# Designing a nanobody against peptidoglycan-associated lipoprotein

The target was peptidoglycan-associated lipoprotein from Alphaproteobacteria.

Target sequence: MEDMDTQESLDAASEASLIYFGYDRYDLSSDARTGLQAQASWLQAHSSVKVTVEGHCDERGTREYNLALGDRRANSVKNYLVALGIDPSRIHTVSYGKERPAVTGTGATSWSMNRRGYTRVN

Starting nanobody, numbered sequentially like the target: QVQLQESGGGLVQAGGSLRLSCAASGNLSRAQFRGWYRQAPGKEREFVAGITRTGTTDYADSVKGRFTISRDNAKNTVYLQMNSLKPEDTAVYYCAVIILLRGSSYEFYTYWGQGTQVTVSS

Backbone model:
């Protein structure tokens, strides 16, 4: 896996490598697309780096539903990066559904921050 | 190292409107979420509205359709447009920003403003 210095470089270029989704949605907002343009530019400058896009959900709904939703979120990110010119073989996807919250707890603040795509350097 | 200042509160008659502002200074490069919360006398602080770094918004059920959160990134400012105000909206309104700490996708810190009073008279 790449060391933390490489992840920190990507995070700095893309404001923490996170994008957020609306409830039950997997489409990319205009600001999410802007953030992904920064990620793509970084990936082009670091041509040997591979990444994994993690898809995540808030707690509402079944585990199975959220695994599928997380997968759609991760693939939305991958597909956009590929459309920006990144070789698909450099981008892996995984869904964690609702199993790995960034913020624990119930309520709209936690839910907002858990509906996310995260780009991790392999 | 982030400082938040709310403004725009005051006294307004029921049915009226107010616009709150929350200007931020300091390093916001890792800010992931900005929100408005309120606290009425004798009650717990409650979520009102929030916006993620990539523009996804959420609202408390009690304010949906009446309140709108927006932002101006050039000014590091978020706004809460409050329409059709009711006496039960009377509270101190706080803004907050949630910052992702370096080296983690899970460690967050919340900065709070000092609050601005909103009073809705019948």
């Amino acid at each position: 896996m790449e060391d933390m210095d490489t992840q920190e470089s990507l995070d700095a270029a893309s404001e923490a490598s996170l994008i957020y989704f609306g409830y039950d949605r997997y489409d990319l907002s205009s600001d999410a697309r802007t953030g992904l343009q920064a990620q793509a530019s970084w990936l082009q400058a670091h041509s040997s780096v591979k990444v994994t896009v993690e898809g995540h959900c808030d707690e509402r709904g079944t585990r199975e539903y959220n695994l599928a939703l997380g997968d759609r979120r991760a693939n939305s990110v991958k597909n956009y990066l590929v459309a920006l010119g990144i070789d698909p073989s450099r981008i892996h996807t995984v869904s964690y559904g609702k199993e790995r919250p960034a913020v624990t707890g119930t309520g709209a603040t936690s839910w907002s921050m858990n509906r996310r795509g995260y780009t991790r350097v392999n | 190292q982030v400082q938040l200042q709310e403004s725009g509160g005051g006294l307004v008659q029921a049915g009226g409107s107010l616009r709150l502002s929350c200007a931020a200074s300091g390093n916001l490069s890792r800010a992931q979420f900005r929100g408005w919360y309120r606290q009425a006398p004798g009650k717990e602080r409650e979520f009102v509205a929030g916006i993620t770094r990539t523009g996804t918004t959420d609202y408390a059920d009690s304010v949906k359709g009446r309140f709108t959160i927006s932002r101006d990134n050039a000014k590091n400012t978020v706004y809460l447009q409050m329409n059709s105000l009711k006496p039960e909206d009377t509270a101190v309104y706080y803004c907050a920003v949630i910052i992702l700490l370096r080296g983690s996708s899970y460690e967050f810190y919340t900065y709070w403003g000092q609050g601005t009073q909103v009073t809705v008279s019948s």

Every structure and every verdict on binding here came from computation, not from experiment.

## Position 100 in CDR3

The first step put proline in place of Leu100, and the variant was predicted to bind much more weakly than its parent, the starting nanobody. Leucine had only grazed the target's Ala16 and Leu18, and proline made no lasting contact, although the binder's Gln32 and Tyr106 gained some. So little was lost directly that proline's rigid backbone may have been the problem.

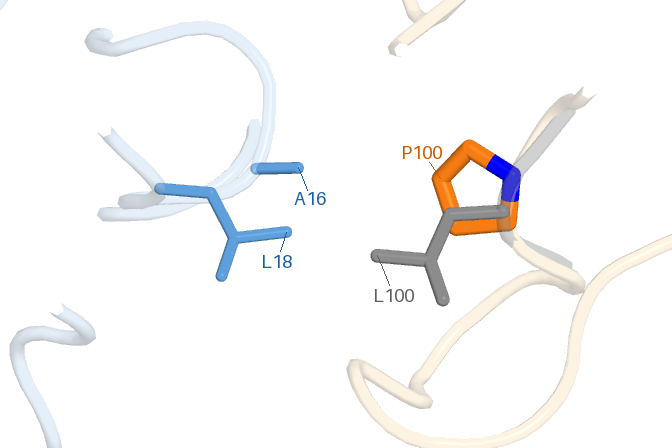
Proline in place of Leu100, with the old side chain in gray, the new one in orange, and the target's Ala16 and Leu18 in blue. In every panel, a dashed line is a polar contact in that particular model; the text counts only contacts that most of the models share.

## CDR2 and its neighbors

Aspartate in place of Thr54 was predicted to weaken binding sharply. This CDR2 threonine had rested against the target's Ile19, Tyr20, Asp31 and Ala32, with hydrogen bonds to the Tyr20 backbone and, through its own backbone, to the target's Ser29. The variant could not be placed reliably. A negative charge probably fitted poorly among nonpolar groups and beside Asp31.

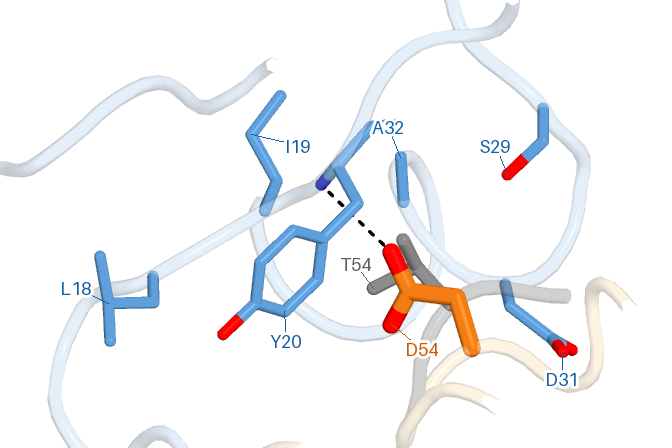
Aspartate in place of Thr54, near the target's Ile19, Tyr20, Ser29, Asp31 and Ala32.

With phenylalanine in place of Asp58, also in CDR2, the nanobody was predicted to bind far more weakly. Aspartate had formed a hydrogen bond to the target's Ser112 and a salt bridge with Arg115. A phenyl ring can supply neither, and no dependable model of the complex emerged.

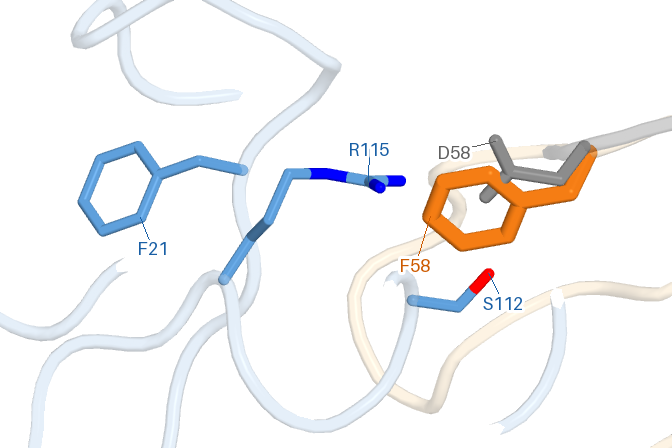
Phenylalanine in place of Asp58, overlaid on the parent's pose beside the target's Phe21, Ser112 and Arg115.

The next step paired tyrosine in place of the binder's Ser29 with asparagine in place of Asp58, and was predicted to weaken binding greatly. In CDR1, serine had brushed the target's Glu15, while tyrosine found no stable partner. Asparagine only skimmed the target's Ala108, Ser112 and Arg115. The lost salt bridge was a plausible cause, though this step could not separate the two mutations.

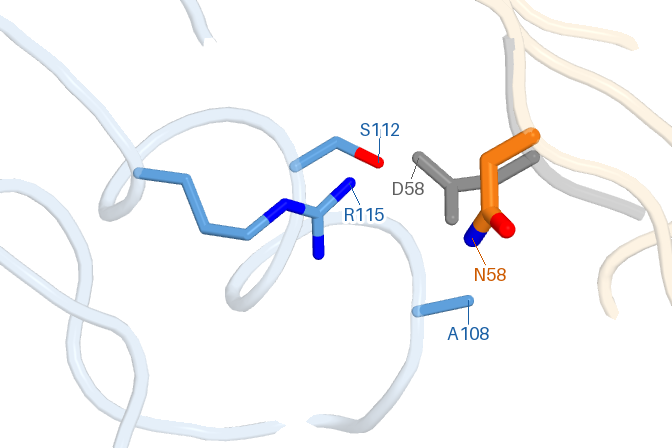
Asparagine in place of Asp58, with the target's Ala108, Ser112 and Arg115.

Aspartate in place of Thr54, combined with tyrosine in place of Phe108, was predicted to bind much more weakly. In CDR3, Phe108 had lain on a hydrophobic patch formed by the target's Ala102, Val103 and Met113. The variant's pose was uncertain, and since the aspartate had been so costly alone, the tyrosine could not be judged.

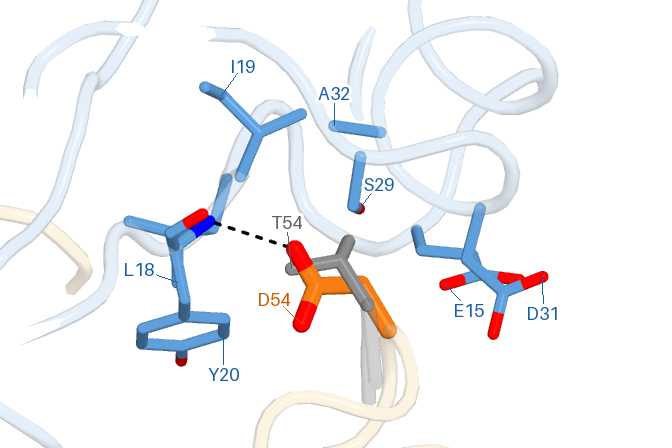
Aspartate in place of Thr54, among target residues including Glu15, Ile19, Tyr20 and Asp31.

## CDR3 and the target's N-terminal region

Lysine in place of Leu100 was predicted to strengthen binding, and this variant became the parent. Where leucine had made only glancing contact, lysine settled against the target's Ala16. Elsewhere, the binder's Arg30 gained a salt bridge with Glu8, its Gln32 a hydrogen bond to the Glu15 backbone, and its Tyr106 a contact with Arg116. A flexible, positive side chain may have suited this acidic stretch of the target, although lysine formed no salt bridge itself.

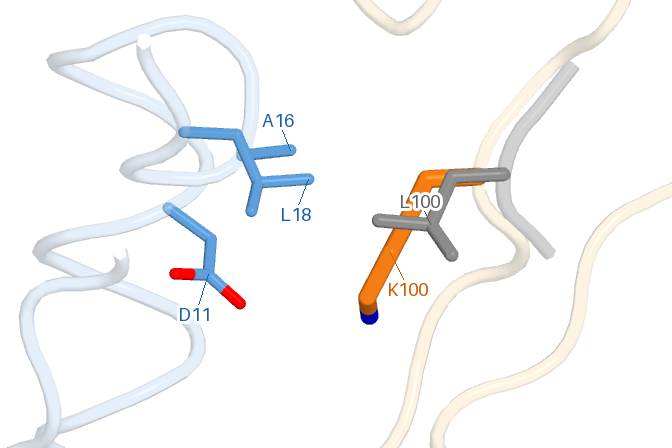
Lysine in place of Leu100, with the target's Asp11, Ala16 and Leu18.

Serine in place of Gly103 gave a nanobody predicted to bind more tightly, and it was carried forward. Glycine had hardly reached the target's Met4 and Glu8. Serine pressed against Glu8 and Asp11 on that helix and hydrogen-bonded to Asp11, while its backbone bonded to the target's Tyr118. A small hydroxyl is a natural partner for a carboxylate, and these gains apparently outweighed the loss of several contacts between the binder's Gln32 and Arg53 and the target's Glu15.

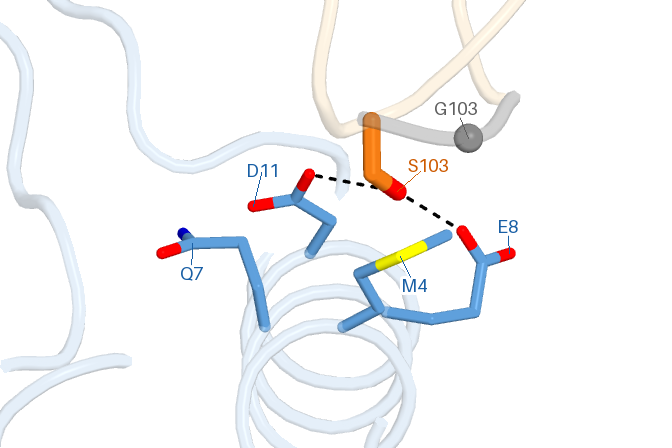
Serine in place of Gly103, beside the target's Met4, Gln7, Glu8 and Asp11.

## Positions across CDR2 and CDR3

Together, glycine in place of Asp58 and histidine in place of Ser103 were predicted to weaken binding severely. Glycine removed the side chain that had held the target's Ser112 and Arg115, and histidine put a bulky ring where serine had met Glu8 and Asp11. With no trustworthy pose, either mutation or both could have been responsible.

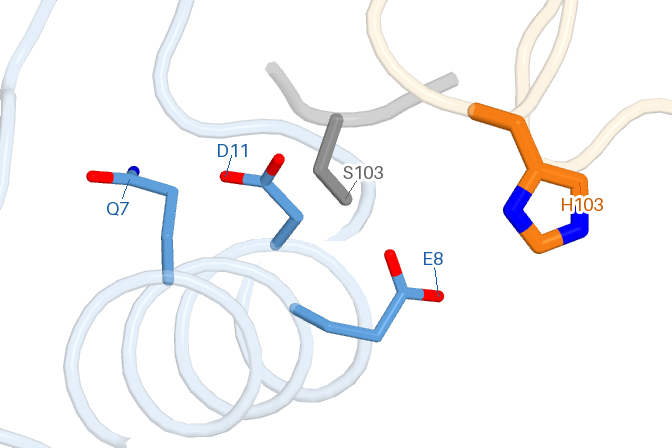
Histidine in place of Ser103, overlaid on the parent's pose near the target's Gln7, Glu8 and Asp11.

A variant with alanine in place of Thr54 and serine in place of Thr56 was predicted to bind far more weakly. Both mutations trimmed CDR2. Position 54 lost the hydroxyl available to the target's Tyr20 backbone, and position 56 lost a methyl group next to Phe21. The complex could not be modelled with confidence, and the cost could not be divided between them.

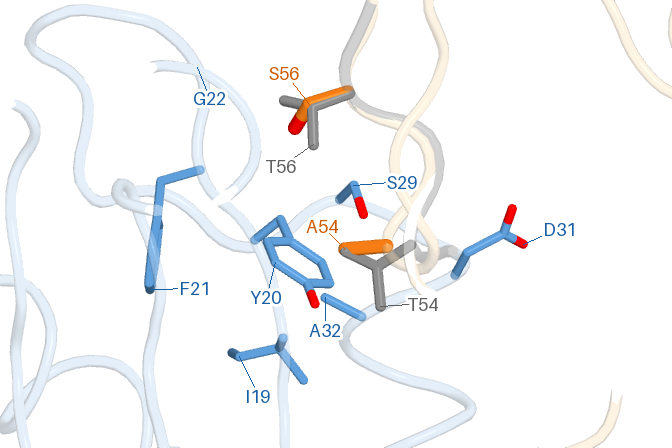
Alanine in place of Thr54 and serine in place of Thr56, overlaid on the parent's pose near the target's Ile19, Tyr20, Phe21 and Asp31.

Valine in place of Thr56, along with threonine in place of Ser104, was predicted to strengthen binding, and both passed into the new parent. Valine resembles threonine in shape but is wholly nonpolar, and it kept the contact with the target's Phe21 while adding Tyr20. Threonine at 104 leaned on the target's Gln7, where serine had lacked a consistent contact. The binder's Arg53 also recovered its packing and salt bridge with Glu15. Neither mutation was tested alone, so the credit belonged to the pair.

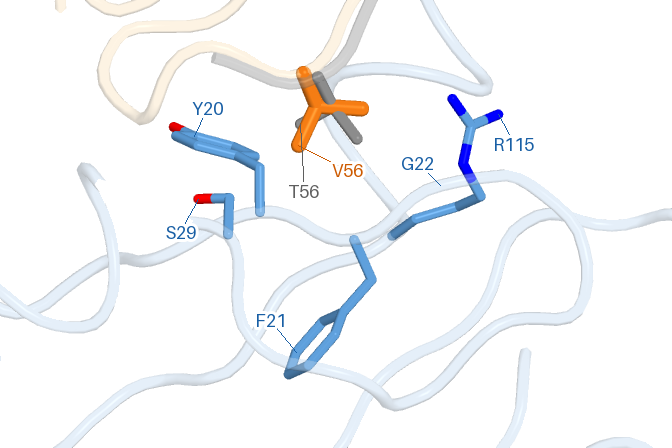
Valine in place of Thr56, with target residues including Tyr20 and Phe21.

Methionine in place of Thr54 was predicted to weaken binding. It kept the packing on the target's Ile19, Asp31 and Ala32 and the backbone bond to Ser29, and it also reached Ala16 and Tyr20. However, the hydrogen bond to the Tyr20 backbone disappeared, and the binder's Gln32 replaced Val56 against Tyr20. Extra nonpolar contact seemingly could not make up for a well-placed hydroxyl.

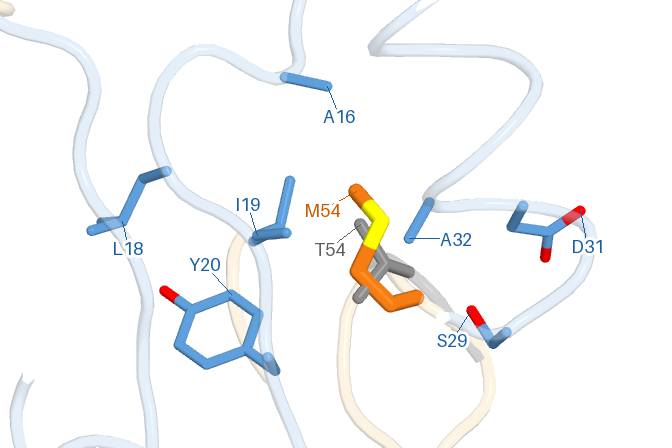
Methionine in place of Thr54, with target residues including Ala16, Ile19, Tyr20, Asp31 and Ala32.

With glycine back in place of Ser103, the nanobody was predicted to bind more weakly. The packing on the target's Glu8 and Asp11 shrank to a faint touch on Glu8, and the hydrogen bond to Asp11 vanished. The binder's Tyr106 also lost a hydrogen bond to Arg116, though its Gln32 gained contacts. This reversal supported the value of serine in a second background.

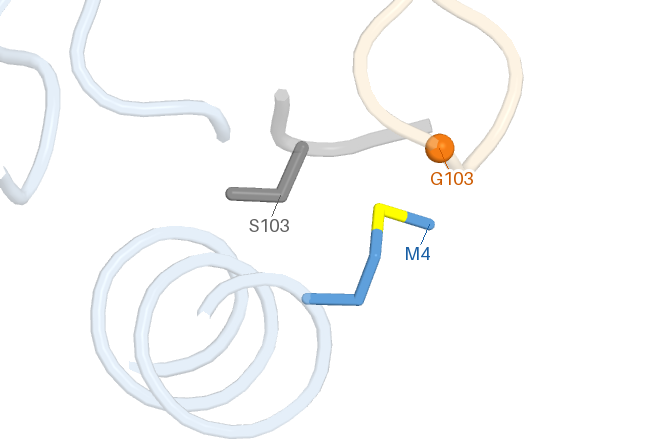
Glycine in place of Ser103, with the parent overlaid on the new pose and the target's Met4 drawn.

Phenylalanine in place of Thr52, together with leucine in place of Phe108, was predicted to weaken binding drastically. Thr52 had sat against the target's Tyr20, and Phe108 had covered Ala102, Val103 and Met113. No convincing pose was found. The first mutation may have crowded its site and the second may have underfilled its own, but neither was isolated.

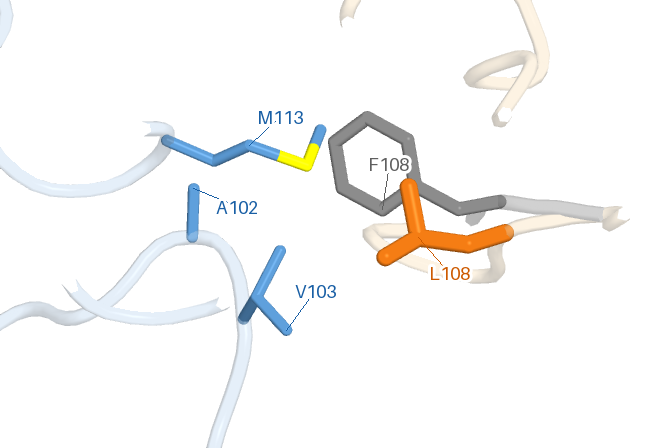
Leucine in place of Phe108, overlaid on the parent's pose beside the target's Ala102, Val103 and Met113.

## The CDR2 face

With phenylalanine in place of Val56, the nanobody was predicted to bind much more weakly. The ring still lay against the target's Tyr20 and Phe21, and it extended to Gly22 and Ser29. The contacts alone did not explain the drop, though the larger side chain may have strained the fit.

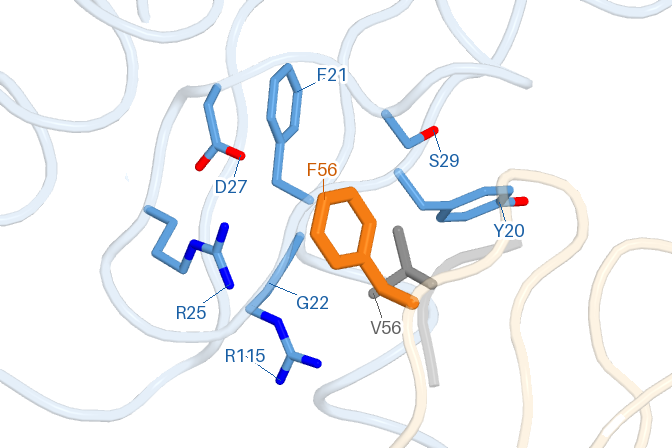
Phenylalanine in place of Val56, with target residues including Tyr20, Phe21, Gly22 and Ser29.

Asparagine in place of Asp58, this time alone, was predicted to weaken binding greatly. The parent's bonds to the target's Ser112 and Arg115 gave way to an unreliable pose. Asparagine is nearly the same size as aspartate and can still hydrogen-bond, which pointed to the negative charge as the feature that mattered.

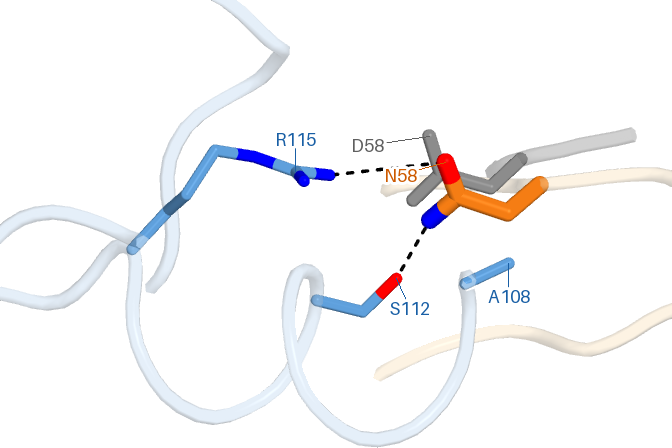
Asparagine in place of Asp58, near the target's Ala108, Ser112 and Arg115.

## CDR3 and the target's strands

Given tryptophan in place of Tyr106, the nanobody was predicted to bind about as tightly as the parent, which was retained. Tyrosine had contacted the target's Ala102 and Arg116 and hydrogen-bonded to the latter. Tryptophan kept Ala102 but exchanged Arg116 for Leu18 and Tyr118. Broader nonpolar contact may have balanced the lost hydrogen bond.

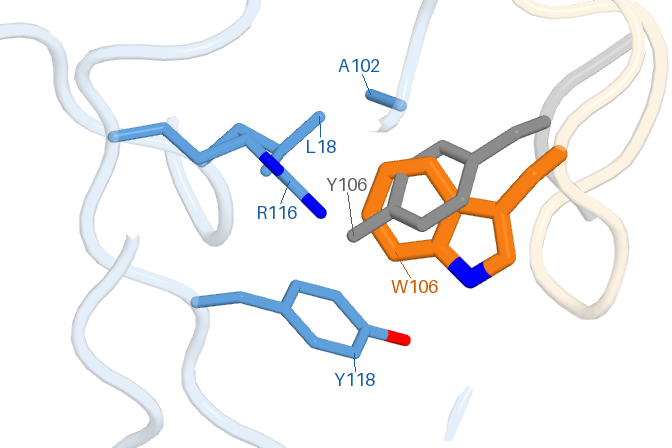
Tryptophan in place of Tyr106, with the target's Leu18, Ala102, Arg116 and Tyr118.

## Position 58 in CDR2 and position 29 in CDR1

Proline in place of Asp58 was predicted to weaken binding steeply, and the variant had no well-defined pose. Proline could replace neither the hydrogen bond to the target's Ser112 nor the salt bridge with Arg115. It may also have distorted the backbone, but the missing charge was what every replacement here shared.

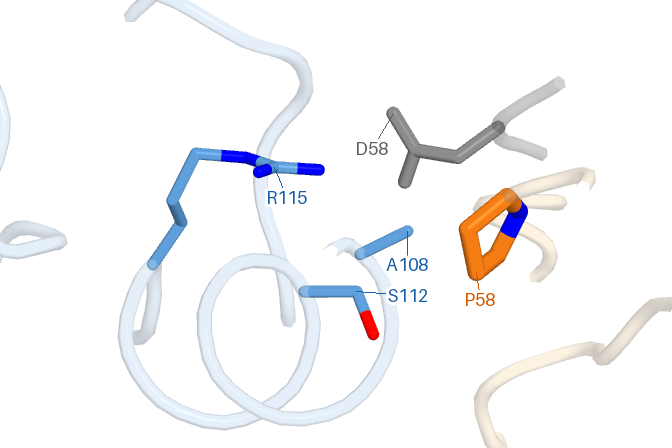
Proline in place of Asp58, near the target's Ala108, Ser112 and Arg115.

Glycine in place of the binder's Ser29 was predicted to leave binding essentially unchanged, and the parent stayed as it was. Both residues merely brushed the target's Glu15, suggesting that the serine side chain contributed little.

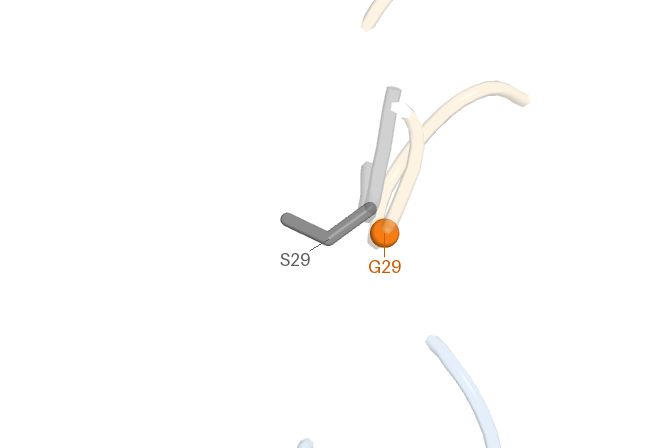
Glycine in place of the binder's Ser29, with no target residue close enough to be drawn.

## What this target wants from a binder

The best design carried valine in place of Thr56, lysine in place of Leu100, serine in place of Gly103 and threonine in place of Ser104. It was predicted to bind far more tightly than the starting nanobody, with a confidently modelled interface in which Lys100 now rested on the target's Leu18.

Final sequence: QVQLQESGGGLVQAGGSLRLSCAASGNLSRAQFRGWYRQAPGKEREFVAGITRTGVTDYADSVKGRFTISRDNAKNTVYLQMNSLKPEDTAVYYCAVIIKLRSTSYEFYTYWGQGTQVTVSS

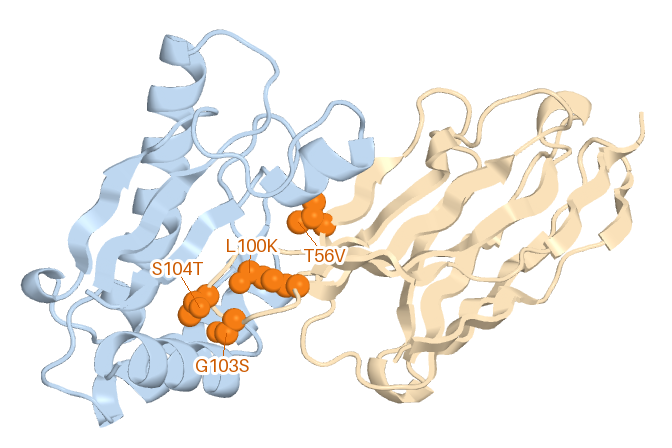
The whole final complex, with the target in pale blue, the binder in pale orange, and the side chains that differ from the start as orange spheres.

The predictions favored a precisely fitted CDR2. Position 58 called for aspartate, with its negative charge facing the target's Arg115 and Ser112. Position 54 called for threonine, compact and able to hydrogen-bond to the Tyr20 backbone. At 56, a small branched side chain suited the target's Tyr20 and Phe21.

In CDR3, they favored lysine at 100 and a small hydrogen-bond donor at 103 for the target's Asp11. Threonine at 104 was supported only alongside valine at 56, and position 106 accepted either tyrosine or tryptophan.

Other contacts persisted without being tested individually. The binder's Phe33, Ile98 and Phe108 gathered around the target's Met113, and its Gln32 and Thr52 met Tyr20. Its Tyr37 and Phe47 touched Thr109 and Ala108, while its Arg53 and Arg71 paired with Glu15 and Asp31.

The predictions argued against removing the charge at 58, and against aspartate or methionine at 54, phenylalanine at 56, proline at 100 and glycine at 103. Overall, they favored modest additions at loosely engaged positions, with the polar anchors of CDR2 left intact.